Target, a helix-turn-helix domain-containing protein from Nonomuraea: MKSSPKVDGRQQQDDHLPLLLTIPQVAKELGLKSRDAVYDRIRSGQLRAVDVAGPGSTRTLLRVPADSLRDYIRACPEVHNP

Starting design, a 92-residue minibinder: MDLLRRLRRKGFSNPDMLELLREFRDDVEKVRGEKSKLPLVVQRYSPILERFSGPSEELKRVFRRSEDNGDRYDIGEIRRVAERAVREAERQ

Structure prediction before any mutation:
């Protein structure tokens, strides 16, 4: 039987995140100092990004889905030995 | 990244700017079939290109405008401006 009655903490922040975040919004949510730090994580594949301008456009408009941010946080190493 | 680190140690000269602009142009061409990667290319070069003047000025203005418009880039524009910058640097 399940003995975990509830999860709190993260639920309200998930409800307030936009579906798609801009590069500066990602930097703010992760506490990163620059857009370059966000782009490094996109280059490495740690963050997923999508181009919302679409395949038929000559323009590129990059956004990060909120789920990518959540997955990134879950994959971060925990600090166990203070 | 090795090129950018070497340029920071050595200082920046016109031959270094020409090589950097050529590398940028070539990297933009590599993503021609995958335009969604263009912002990654631009962000790699933009910080160091800010340190040069002259042939890079039009390209830097396009980068700043694109960043200010929510990281919205146009690959046709960037290709044309990069080619002009290379040609101008070659004349120096």
């Amino acid at each position: 039987m399940k003995s975990s009655p509830k999860v709190d903490g993260r639920q309200q922040q998930d409800d307030h995140l936009p579906l798609l975040l801009t590069i500066p919004q990602v930097a703010k949510e992760l506490g990163l100092k620059s857009r370059d730090a966000v782009y490094d994580r996109i280059r490495s594949g740690q963050l997923r990004a999508v181009d919302v301008a679409g395949p038929g456009s000559t323009r590129t408009l990059l956004r990060v889905p909120a789920d990518s941010l959540r997955d990134y946080i879950r994959a971060c190493p925990e600090v166990h030995n203070p | 990244m090795d090129l950018l680190r070497r340029l920071r140690r050595k200082g920046f000269s016109n031959p270094d700017m020409l090589e950097l602009l050529r590398e940028f142009r070539d990297d933009v061409e590599k993503v021609r079939g995958e335009k969604s990667k263009l912002p990654l290319v631009v962000q790699r070069y933009s910080p160091i290109l800010e340190r040069f003047s002259g042939p890079s000025e039009e390209l830097k203005r396009v980068f700043r405008r694109s960043e200010d418009n929510g990281d919205r880039y146009d690959i046709g524009e960037i290709r044309r401006v990069a080619e002009r910058a290379v040609r101008e640097a070659e004349r120096q």

The site on the target has a helical part, including R35, D36, Y39, I42 and R43, and a loop part running from D51 to R63. The binder meets it mainly with helix 3 and the stretch from the end of helix 4 to the start of helix 5. All structures and binding outcomes here come from computer prediction, and none is measured. Each variant is made from, and compared with, the best design so far, called the working design. Substitutions always refer to the binder.

Q: Binder E88, in helix 5, has no steady contact with the target. What does E88R do?

A: The variant is expected to bind about equally well. The arginine finds no lasting partner either, which probably explains why reversing the charge matters so little. The starting design remains the working design.

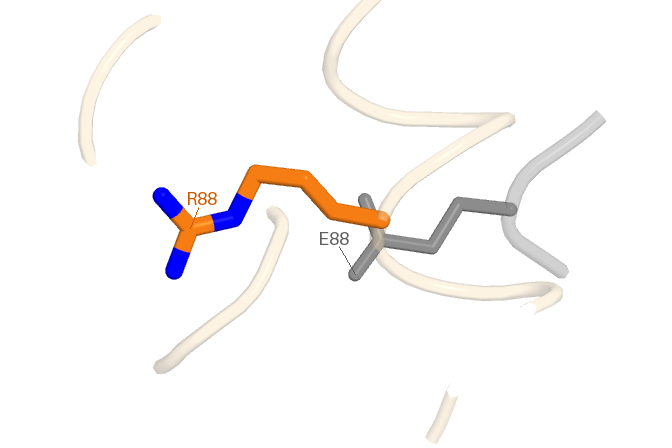
E88R, with no target residue near enough to draw; close-ups show the old side chain in gray, the new one in orange and target residues in blue. Here and below, any dashes link polar atoms that lie close in one sampled model; the text goes by what most predictions agree on, which may be fewer bonds.

Q: Binder L40, in helix 3, rests on target Y39 and I42, and its backbone hydrogen-bonds to target R43. Binder I75, in helix 5, pairs backbone to backbone with target T58. How does L40N+I75M fare?

A: It is expected to be a weaker binder and is dropped. The prediction cannot place it reliably on the target. Asparagine may suit the nonpolar patch poorly, but the effects of the two substitutions cannot be separated.

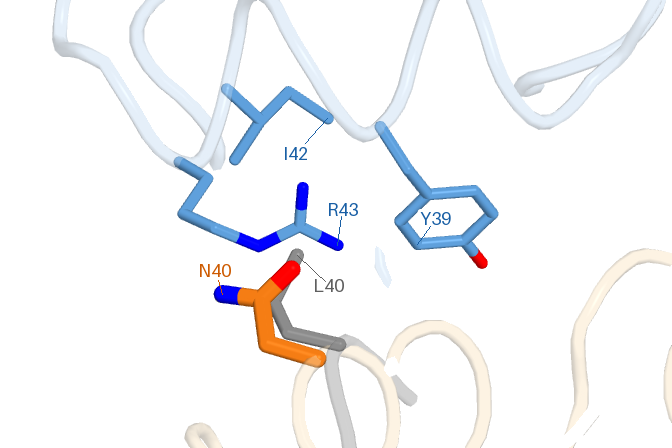
L40N, with target Y39, I42 and R43.

Q: In helix 3, binder Q43 lies against target R35 and Y39, while binder S46 has no steady contact. What follows from Q43S+S46R?

A: This pair is expected to give a stronger binder and becomes the working design. The serine still touches Y39 and adds a hydrogen bond to target R43, the arginine forms a salt bridge with target D36, and binder R44 now leans on target R43. Either new polar link could help, so the credit goes to the pair.

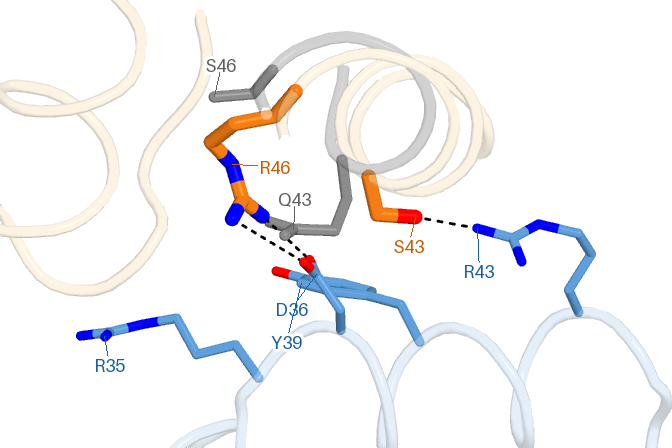
Q43S+S46R, with target R35, D36, Y39 and R43.

Q: Binder Y73, in the loop before helix 5, shares a backbone hydrogen bond with the backbone of target T60. Does its side chain matter, as tested by Y73E?

A: The variant is expected to be a weaker binder, so tyrosine stays. The backbone bond survives, but binder K35 shifts its packing from target T58 to T60 and loses its own backbone hydrogen bond to T60. The aromatic ring may help hold this part of the binder in shape.

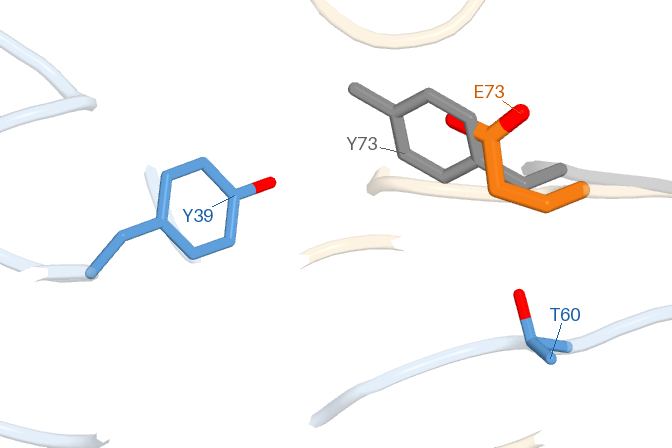
Y73E, with target Y39 and T60.

Q: Binder K35, in helix 3, forms a salt bridge with target D51 and hydrogen-bonds to the backbone of target G54 and R59. It also lies along target P55, S57, T58 and R59, and its backbone bonds to T60. What happens with K35R?

A: A weaker binder is expected, and lysine is kept. Arginine preserves the salt bridge and adds hydrogen bonds to the backbone of target A53 and S57, but no longer packs against P55, S57 or T58. Binder R72 and I75 also lose packing on the target loop. The broader tip of arginine seems to fit this loop less well, despite the matching charge.

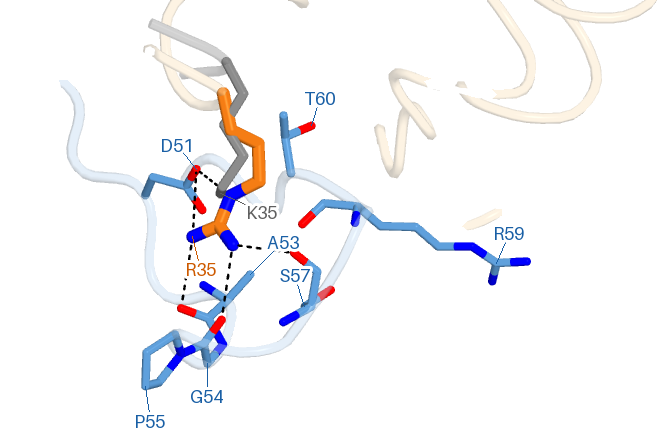
K35R, with target D51, A53, G54, P55, S57, R59 and T60.

Q: With binder K35 again paired to target D51 and the surrounding loop, what is the effect of K35E?

A: The variant is expected to be a far weaker binder and is discarded. No dependable bound arrangement emerges. Glutamate would probably repel D51, and it cannot donate hydrogen bonds to the loop's backbone oxygens.

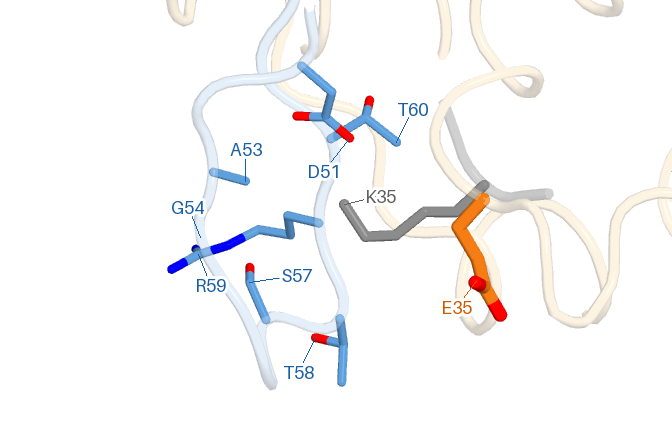
K35E, with target D51, A53, G54, S57, T58, R59 and T60.

Q: Binder R46, in helix 3, makes a salt bridge with target D36. What does R46H change?

A: Expected binding is about the same, and the working design keeps arginine. Histidine has no steady target contact, while binder L40 picks up packing on target R43. The salt bridge thus looks dispensable, hinting that serine contributes more to the gain from Q43S+S46R.

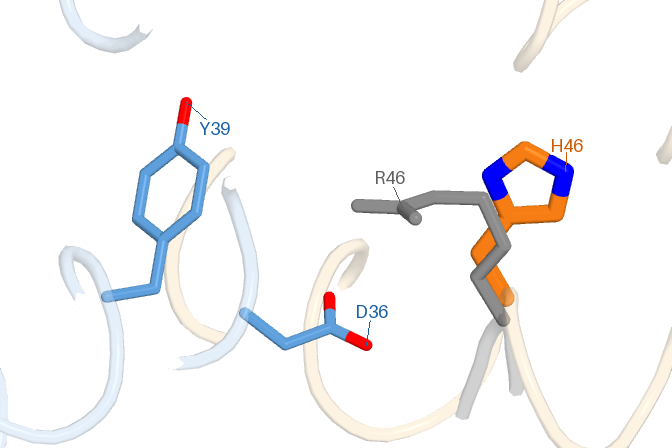
R46H, with target D36 and Y39.

Q: Binder K35 offers both a charge to target D51 and hydrogen bonds to the target loop. How does the neutral, polar substitution K35Q compare?

A: It is expected to be a much weaker binder and is not kept. Its position on the target becomes uncertain. Glutamine can donate hydrogen bonds but is shorter and uncharged, which suggests that polarity alone is not enough.

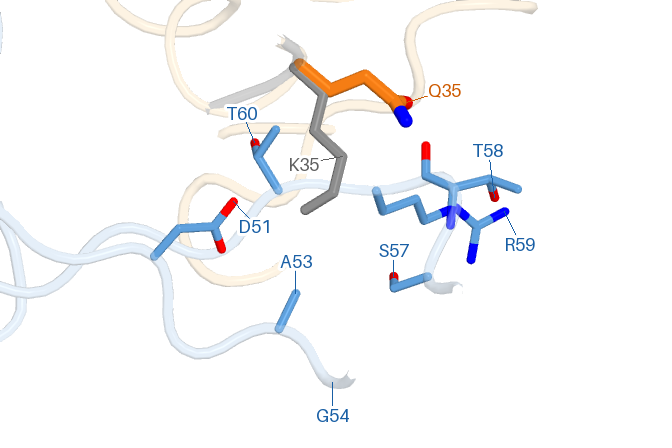
K35Q, with target D51, A53, G54, S57, T58, R59 and T60.

Q: Binder K35 reaches target D51 and its loop, while binder L40 now touches target I42 and bonds through its backbone to target R43. What comes of K35H+L40N?

A: The pair is expected to make a far weaker binder, and both substitutions are dropped. The model finds no convincing complex. Histidine is short and mostly neutral, and asparagine removes nonpolar surface, so either or both could be responsible.

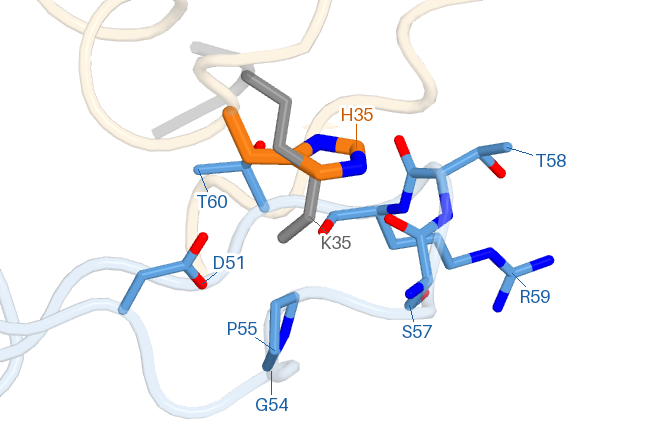
K35H, with the variant laid onto the earlier design's pose beside target D51, G54, P55, S57, T58, R59 and T60.

Q: Binder G76, near the start of helix 5, makes no steady contact with the target. What does G76E bring?

A: A stronger binder is expected, and G76E joins the working design. The glutamate settles against target T58, without forming a salt bridge. Besides adding contact, it may steady the helix, since glycine is flexible and an acidic side chain suits a helix's first turn.

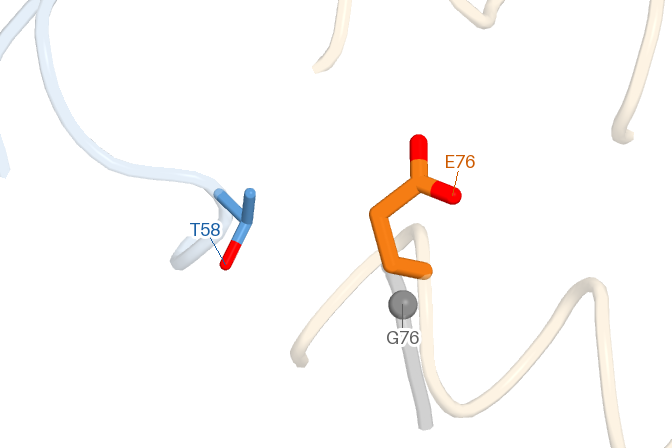
G76E, with target T58.

Q: Binder S43, in helix 3, touches target Y39 and hydrogen-bonds to target R43. How does S43V perform?

A: It is expected to be a weaker binder, so serine remains. Valine packs against target D36 and Y39, but the hydrogen bond is gone. Nonpolar surface beside a charged aspartate is probably a poor exchange for that bond.

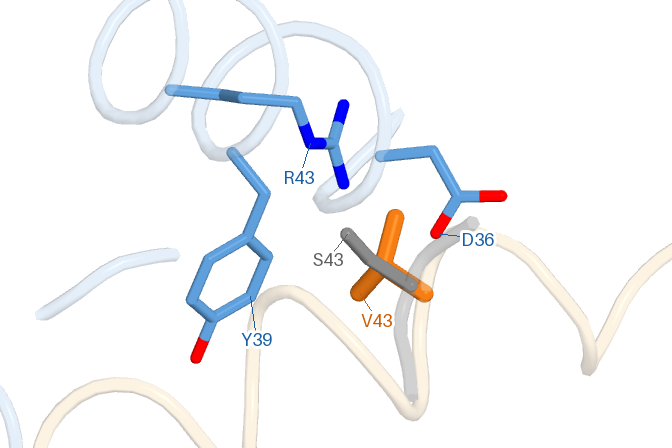
S43V, with target D36, Y39 and R43.

Q: Binder R72, in the loop before helix 5, only grazes target R59, T60 and L61. What is the result of R72A?

A: The variant is expected to be a stronger binder and becomes the working design. Alanine just brushes T60 and L61, so new contacts do not explain the gain. A likelier cause is the removal of a positive charge near target R59.

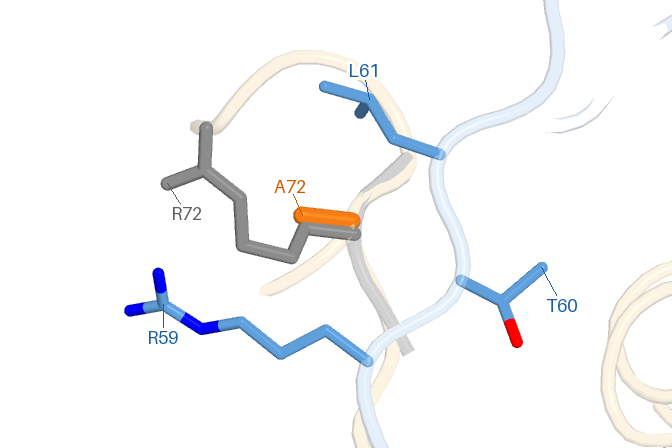
R72A, with target R59, T60 and L61.

Q: In the working design, binder L40 packs against target Y39, I42 and R43, with a backbone hydrogen bond to R43. How does L40E turn out?

A: It is expected to be a far weaker binder, and leucine stays. Glutamate forms a salt bridge with target R43 and still touches Y39, but leaves I42. Binder S43 and R44 lose their links to target R43, and binder S36 its packing on target D51. The new charge pair apparently cannot make up for the lost nonpolar fit and disturbed neighbors.

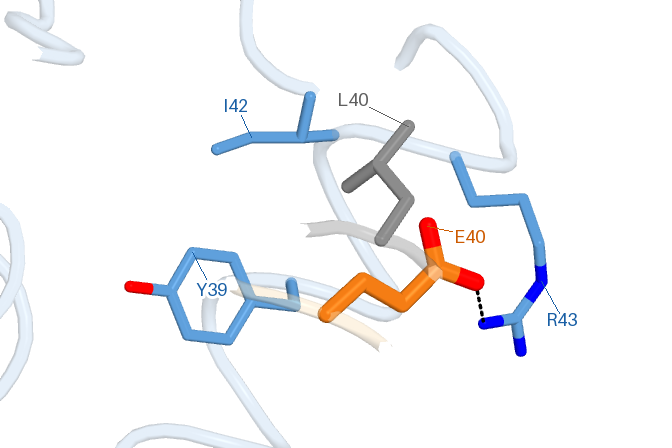
L40E, with target Y39, I42 and R43.

Q: Binder K10 sits in a loop with no steady target contact. Does K10N make a difference?

A: The variant is expected to be about as strong a binder and is not carried forward. Asparagine likewise has no lasting contact, as fits a position away from the interface.

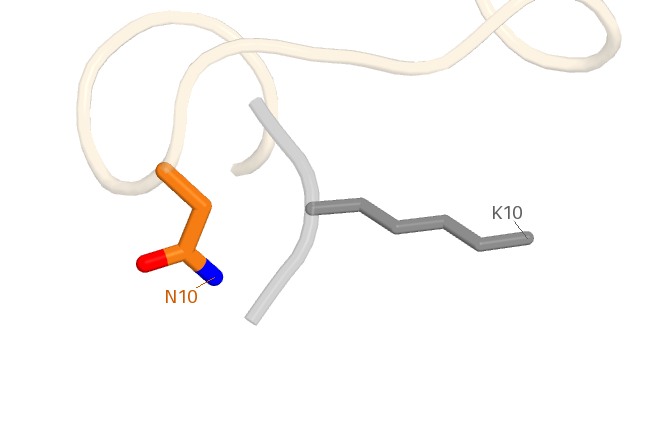
K10N, with the old binder laid onto the new pose and no target residue near enough to draw.

Q: Binder S36, in helix 3, sits against target D51 and hydrogen-bonds to it. What does S36L do?

A: A much weaker binder is expected, so serine is retained. The variant has no reliable placement on the target. Leucine lacks the hydroxyl and may crowd D51, which is also the partner of binder K35.

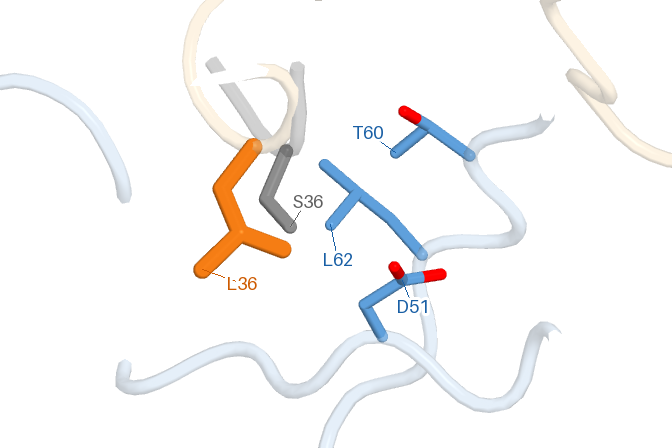
S36L, with target D51, T60 and L62.

Q: Binder A72, in the loop, makes only faint contact with target T60 and L61. What follows from A72L?

A: This variant is expected to be a stronger binder and takes over as the working design. Leucine packs against target R59 and L61. It probably supplies nonpolar contact that alanine is too short to make, without restoring the positive charge.

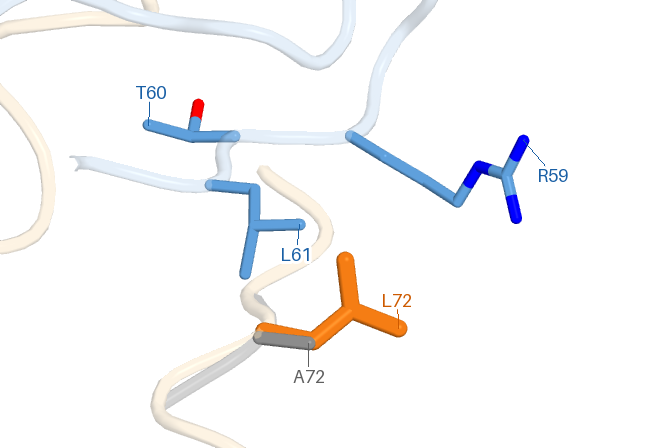
A72L, with target R59, T60 and L61.

Q: Binder S43 still lies against target Y39 and hydrogen-bonds to target R43. How does S43L compare?

A: It is expected to be a far weaker binder and is dropped. Like valine, leucine touches target D36 and Y39 and cannot make the hydrogen bond. The steeper loss with the larger side chain suggests that space is also limited.

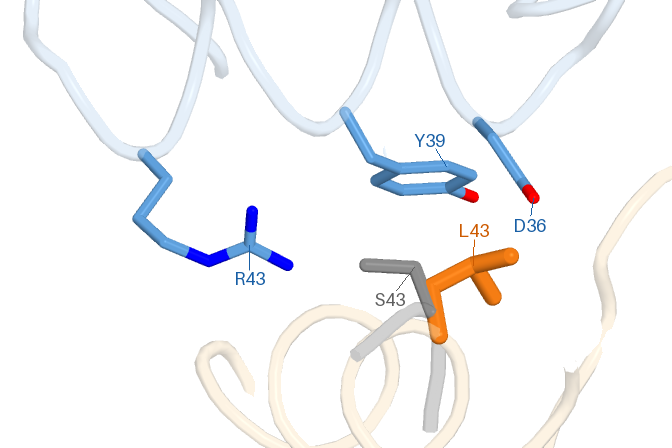
S43L, with target D36, Y39 and R43.

Q: Binder E67, in helix 4, engages target R35 through packing, a salt bridge and a backbone hydrogen bond. Binder L72 rests on target R59 and L61. What happens with E67D+L72N?

A: The pair is expected to give a weaker binder and is not adopted. Aspartate still touches target R35 but loses both polar links, perhaps for lack of reach, while asparagine keeps only L61. Binder D71 gains packing on target Y39. Either substitution could account for the decline.

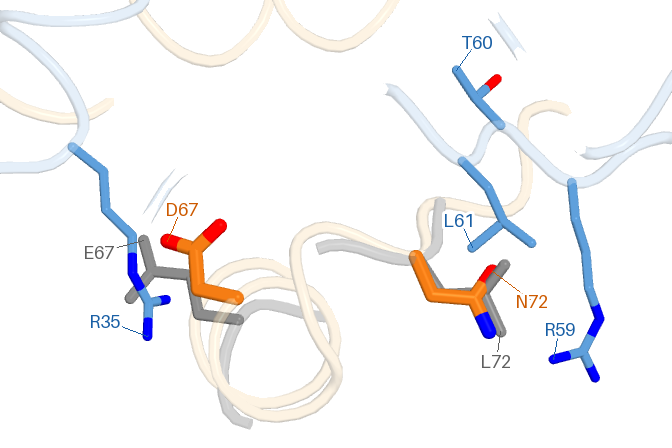
E67D+L72N, with target R35, R59, T60 and L61.

The best design overall carries Q43S+S46R+R72L+G76E relative to the start. It is expected to be a far stronger binder than the starting design, and its interface is predicted with confidence.

Final design: MDLLRRLRRKGFSNPDMLELLREFRDDVEKVRGEKSKLPLVVSRYRPILERFSGPSEELKRVFRRSEDNGDLYDIEEIRRVAERAVREAERQ

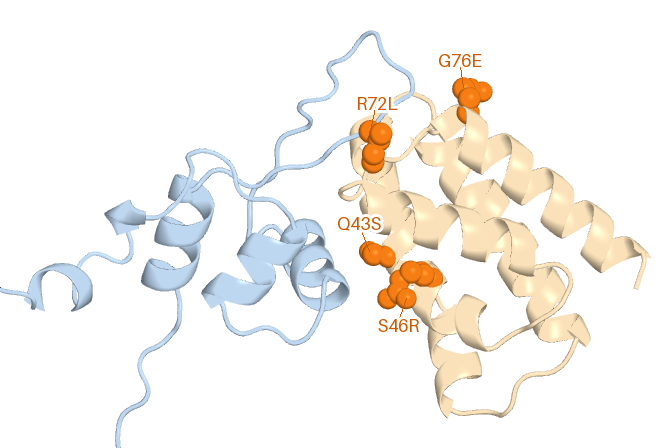
The final complex, with the target in pale blue, the binder in pale orange and side chains that differ from the start as orange spheres.

Along the target's loop, the predictions favor lysine at binder position 35 and a small hydrogen-bonding serine at 36, both meeting target D51. Binder residues 73 to 75 follow target T58 to T60, held largely by backbone hydrogen bonds. Around that pairing, the favored side chains are nonpolar leucine at 72 against target R59 and L61, tyrosine at 73, and glutamate at 76 against target T58.

On the target's helical face, the predictions favor leucine at binder position 40 against target I42 and serine at 43 bonding to target R43. Binder E67 and D71 form salt bridges with target R35, and binder P39 packs on target Y39, T60 and L62, though none of these is tested alone. The salt bridge from position 46 appears optional, and the substitutions at 10 and 88 matter little.

The predictions argue against replacing binder K35, even with arginine, and against larger nonpolar side chains at 36 or 43, glutamate at 40 or 73, and arginine at 72. A new salt bridge is no guarantee of stronger predicted binding when it costs a good fit.